# Side-chain replacements in a minibinder against a sigma-70 factor

The target is the DNA-directed RNA polymerase sigma-70 factor from Micromonosporaceae, possibly a single domain of it.

Target sequence: MDLETRQDFTAFVGARSHALFRTALALTGHRQQAEDLLQTVLAKAYRHWGKVRHGQPEAYLRRALYREQVSWWRRPMRSREVVTDRLPDVASTDLTGRVDLSMALRASLDRLAPKQRAVLVLRYLEDLSDEEIADILRCKPTTVRSQAARALDRIRTLCPELTHLAAQEVHQ

Starting minibinder sequence: MSDKDFLDFIISAFEDLKKEISSSDFSKEDKEEGERFARYQIKFLKEKGESGDLDPDILVKSYTRYNLMANSFFNV

All structures and changes in binding described here come from computation, not from measurement.

## D57G/R65P

The D57G/R65P variant is a poorer predicted binder than the starting design and cannot be placed reliably on the target. Both replacements fall in binder helix 3, where D57 forms a salt bridge with target R156, and R65 lies against target Y124 and hydrogen-bonds to its backbone. Glycine and proline cannot supply these interactions, and both tend to destabilize helices.

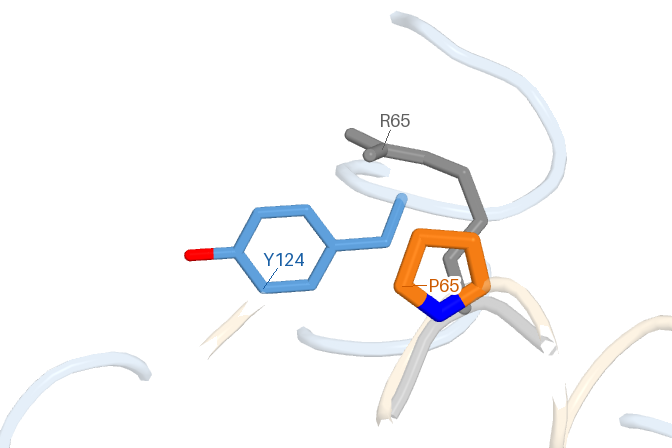
R65P near target Y124, with the variant laid onto the earlier design's pose (old side chain gray, new orange, target residues blue). Only one of the repeated predictions is pictured each time, with dashes for its possible hydrogen bonds; the discussion ignores those that don't recur across predictions.

## Y63T/R65D

Y63T/R65D also gives a poorer predicted binder, with an uncertain binding mode. Binder Y63 covers target L101 and L105 and hydrogen-bonds to the S102 backbone. Threonine probably lacks that reach, while aspartate lacks the long arm that R65 lays on target Y124. Either could be responsible.

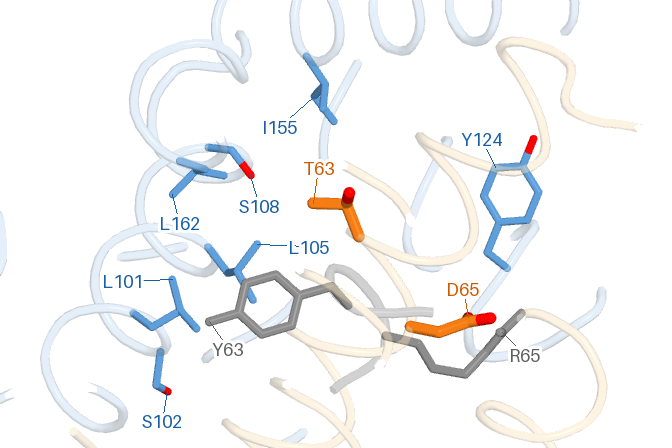
Y63T/R65D with target residues including L101, S102, L105 and Y124.

## A13P/M69L

With A13P/M69L, the design is a poorer predicted binder and has no dependable placement. Binder A13 only grazes target R98, whereas M69 rests on target L125. Leucine preserves hydrophobic character, so proline within helix 1 is the likelier cause, although the two are not separated.

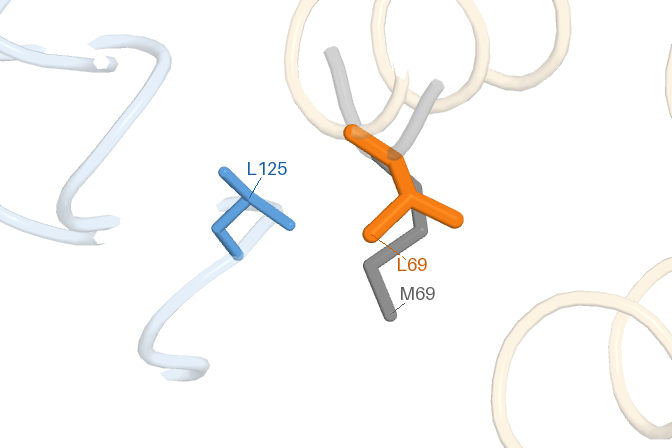
M69L beside target L125.

## N67R/N75G

The N67R/N75G variant is a better predicted binder and becomes the incumbent. Binder R67 keeps the contact N67 makes with target L105, despite bringing a positive charge near target R106. In the binder's tail, G75 gives up most of the contact with target L25.

Elsewhere, binder N71 gains a hydrogen bond to target R117, while binder R65 loses its bond to the Y124 backbone and L68 its contact with target L109. These mixed changes do not clearly explain the gain.

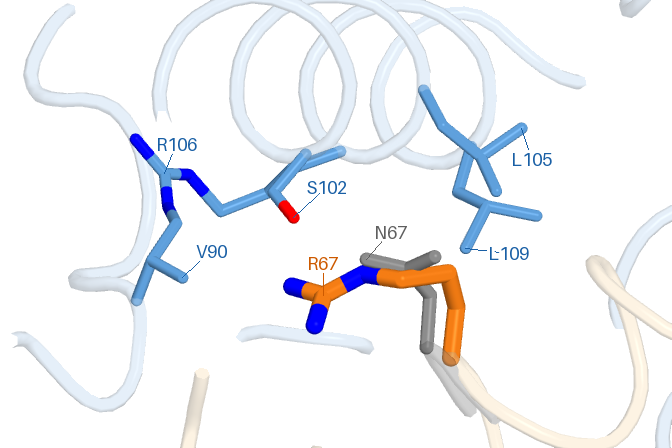
N67R among target residues including S102, L105, R106 and L109.

## F37W

F37W yields a poorer predicted binder than the incumbent, and its position on the target is unresolved. In binder helix 2, F37 sits against target L125. Tryptophan is also aromatic, which suggests that size or shape matters here and the larger ring fits less well.

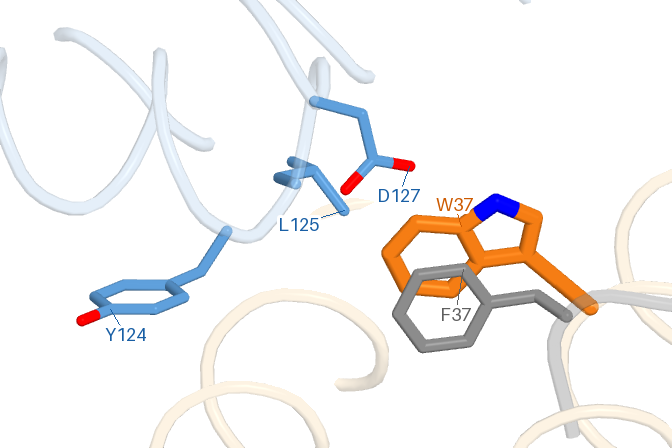
F37W near target Y124, L125 and D127.

## S72Y/V76N

The S72Y/V76N variant is a far poorer predicted binder, with no trustworthy model of the complex. Binder S72 lightly touches target R22, L25, A26 and L125, and terminal V76 brushes target R106. Tyrosine may overfill the space around the serine, though an effect of N76 cannot be excluded.

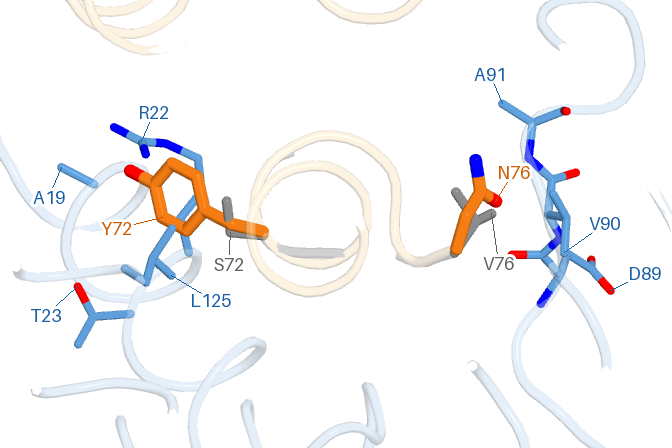
S72Y/V76N, laid onto the earlier design's pose, with target residues including A19, R22, T23 and L125.

## E29F/F73H

A poorer predicted binder results from E29F/F73H, again without a reliable placement. Binder E29 pairs with target R16, and binder F73 leans on target R22. Phenylalanine cannot form the salt bridge, and histidine offers the arginine a smaller, more polar ring, so either loss may matter.

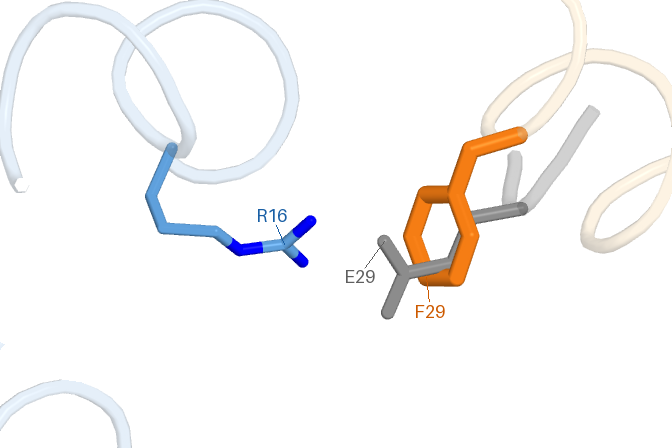
E29F beside target R16.

## F6M/D16N

F6M/D16N is about as good a predicted binder as the incumbent and is not carried forward. In helix 1, binder F6 contacts target L101 and L162, whereas M6 contacts L162 and L165. Neither D16 nor N16 engages the target consistently. Binder V60 and L68 pick up target L152 and L109, respectively. One set of hydrophobic contacts appears to substitute for another.

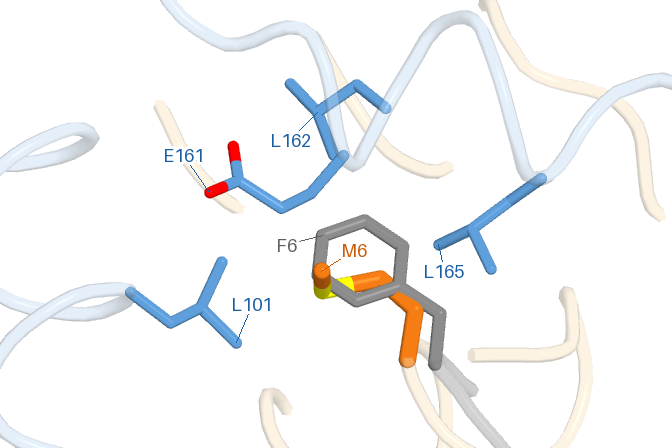
F6M with target L101, E161, L162 and L165.

## V60L

V60L produces a better predicted binder and becomes the incumbent. In helix 3, binder V60 lies against target R156, and leucine keeps that contact while also reaching target L152. The extra carbon probably fills this nonpolar site more completely, and leucine also suits a helix better than valine.

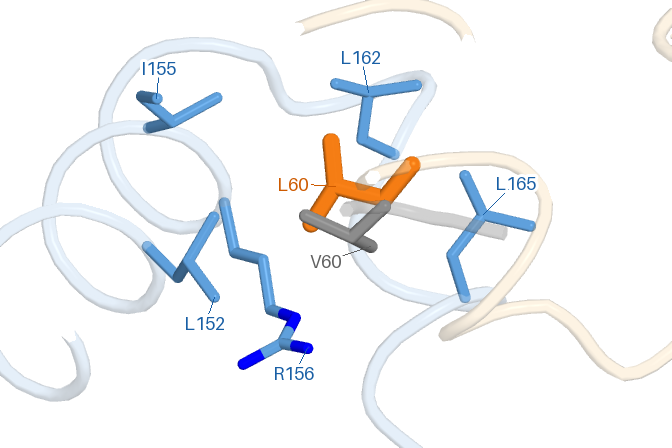
V60L among target L152, I155, R156, L162 and L165.

## L60G

The L60G variant is a far poorer predicted binder and cannot be positioned with confidence. It removes the binder side chain that spans target L152 and R156. Glycine likely leaves a cavity and loosens helix 3.

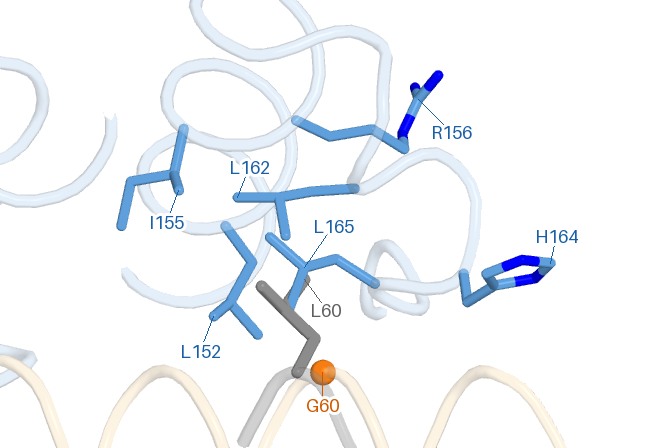
L60G with target residues including L152, I155, R156 and L162.

## F37R/F73P

F37R/F73P likewise makes a far poorer predicted binder, whose arrangement on the target is uncertain. The binder loses the rings that meet target L125 and R22. Arginine puts charge at a hydrophobic contact and proline may distort the end of helix 3, but their separate costs are unknown.

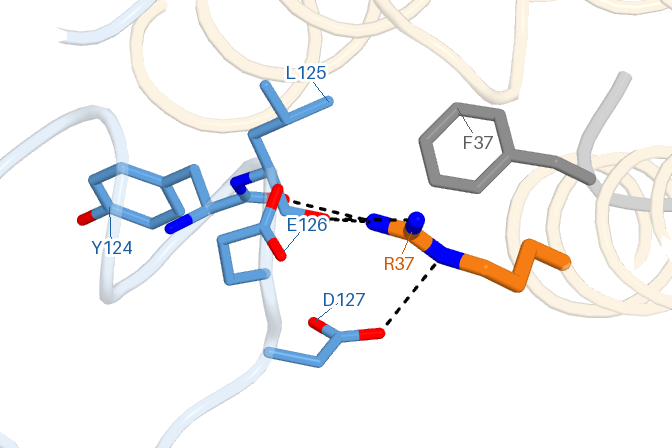
F37R near target Y124, L125, E126 and D127.

## N71I

With N71I, the design is a better predicted binder and takes over as the incumbent. Late in helix 3, binder N71 touches target G29 and hydrogen-bonds to its backbone and to target R117. Isoleucine instead nestles against target L25 and R106. Binder L60 gains target L162, and binder L68 exchanges target L125 for L109. Nonpolar contact here seems to be worth more than the hydrogen bonds it displaces.

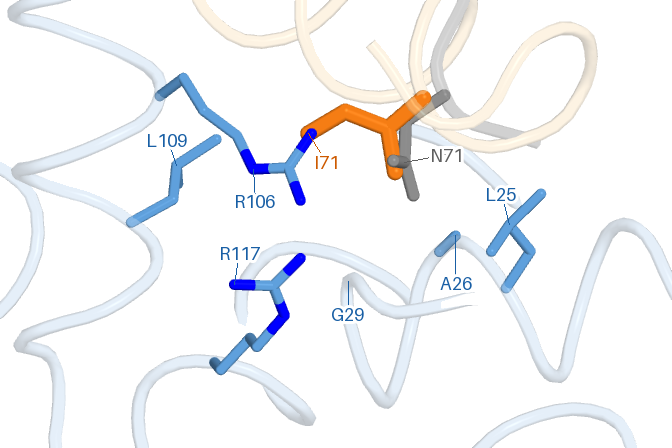
N71I among target residues including L25, G29, R106 and R117.

## M1L/L60M

The M1L/L60M variant is a poorer predicted binder. The binder's first residue touches target L165 as either methionine or leucine. M60 keeps target R156 and L162 but loses L152, the contact gained with V60L. This points to position 60, although M1L may contribute.

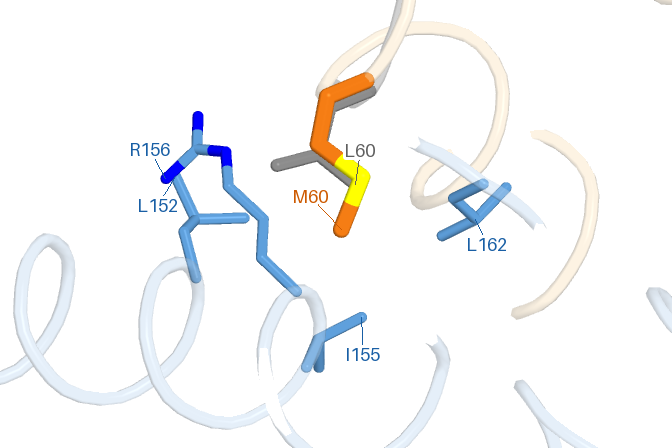
L60M with target L152, I155, R156 and L162.

## F9Y/K61E

F9Y/K61E gives a better predicted binder and becomes the incumbent. In helix 1, binder Y9 retains the contact of F9 with target R98, hydrogen-bonds to that residue's backbone and reaches target L101. In helix 3, binder K61 touches target Y124 and L152, whereas E61 leaves L152 and adds a hydrogen bond to Y124.

Binder R65 also gains a salt bridge with target D127, while L60 loses target L162. Each replacement adds polar bonding while keeping a neighbor, so either could account for the gain.

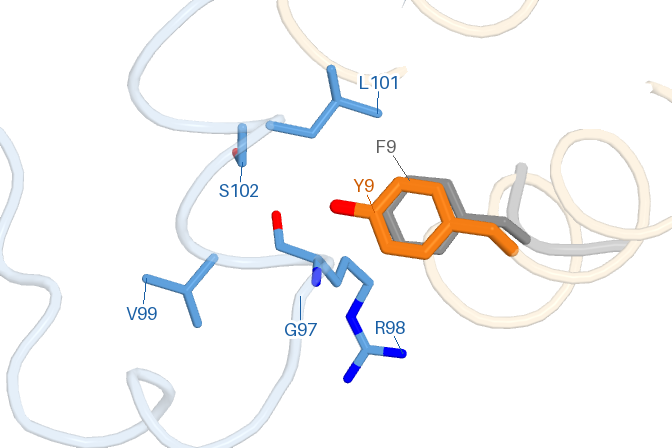
F9Y beside target residues including R98, L101 and S102.

## Y63L/T64V

The Y63L/T64V variant is a better predicted binder and is the new incumbent. Binder L63 keeps target L101 but gives up the tyrosine's contact with L105 and its hydrogen bond to the S102 backbone. Binder T64 only skirts target L105, L120, Y124, L152 and I155, whereas V64 settles against Y124.

Binder R65 loses its salt bridge with target D127, and R67 no longer crowds the charge of target R106. Easing that repulsion may help, as may exchanging threonine's hydroxyl for a methyl in nonpolar surroundings.

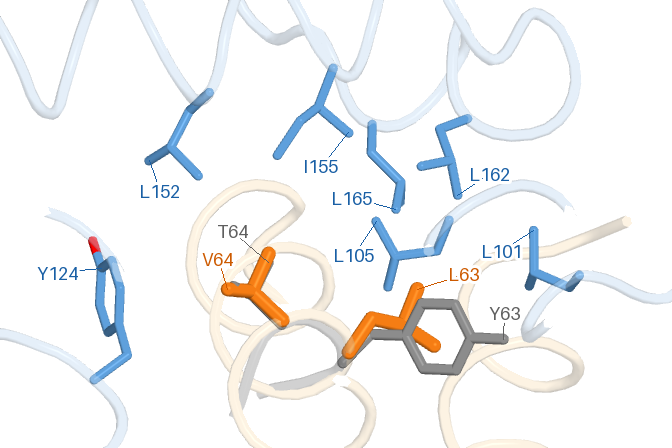
Y63L/T64V with target residues including L101, L105, Y124 and L152.

## M69K

M69K is neither a clearly better nor a clearly poorer predicted binder, so the incumbent stays. Like methionine, binder K69 rests on target L125, presumably through its aliphatic stem. Its charge approaches target R22, a cost that a restored salt bridge between binder R65 and target D127 may offset.

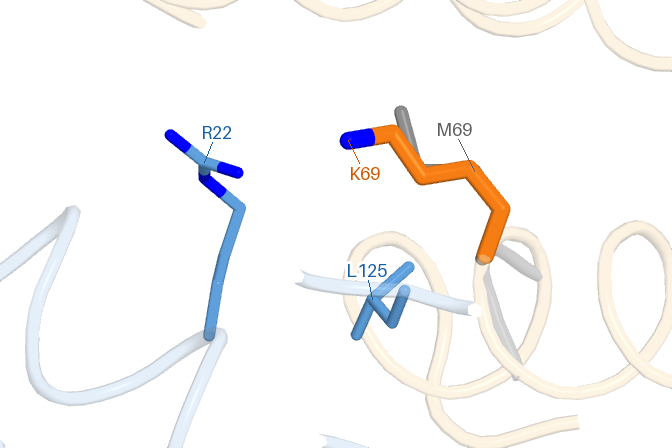
M69K with target R22 and L125.

## E33N/L60N

E33N/L60N results in a poorer predicted binder. Binder N33 loses the glutamate's salt bridge with target R22. N60 leaves target L152 and R156 and only grazes L162, and binder V64 loses target Y124. Binder R65 regains target D127, but this apparently cannot make up for the combined losses.

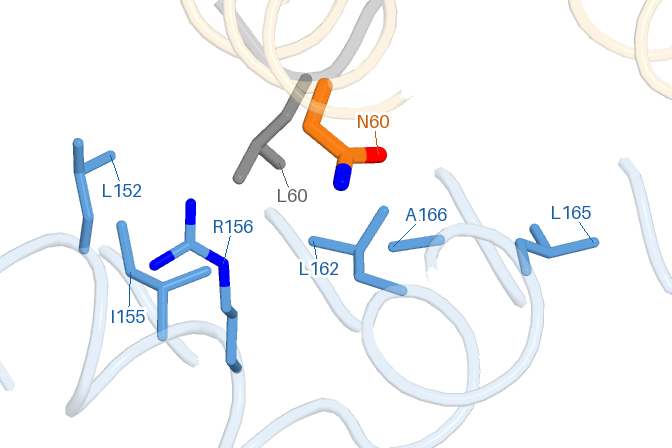
L60N among target residues including L152, R156 and L162.

## The design carrying F9Y/V60L/K61E/Y63L/T64V/N67R/N71I/N75G

The best design overall is the incumbent established by Y63L/T64V. It is a far better predicted binder than the starting design, and its interface is modelled with confidence.

Final sequence: MSDKDFLDYIISAFEDLKKEISSSDFSKEDKEEGERFARYQIKFLKEKGESGDLDPDILLESLVRYRLMAISFFGV

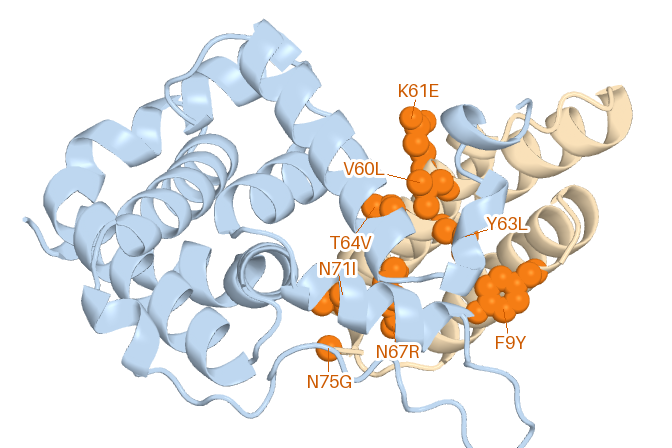
The final complex, with the target pale blue, the binder pale orange and side chains that differ from the start as orange spheres.

The predictions favor a largely hydrophobic face on binder helix 3. The clearest single gains are leucine at 60, against target L152 and R156, and isoleucine at 71, against target L25 and R106. Binder L63 meets target L101, V64 meets Y124, and L68 covers L109, L120, V121 and L125. On the flanking helices, F6 joins target L101, L162 and L165, and F37 meets target L125, where phenylalanine is preferred to tryptophan. Positions 6 and 69 appear more tolerant, accepting methionine and lysine, respectively.

Polar interactions surround this face. Binder E29 pairs with target R16, D30 and E33 with R22, and D57 with R156, while binder F73 also lies against R22. Binder E61 hydrogen-bonds to target Y124, and in the final model both Y9 and R67 bond to target S102. These three residues arrived in paired replacements, so their individual value is less certain.

The predictions argue most directly against glycine at binder position 60 and tryptophan at 37. Paired variants also advise against proline within helices, methionine or asparagine at 60, charge at 37, a bulky ring at 72, and removing the acidic residues that face the target's arginines.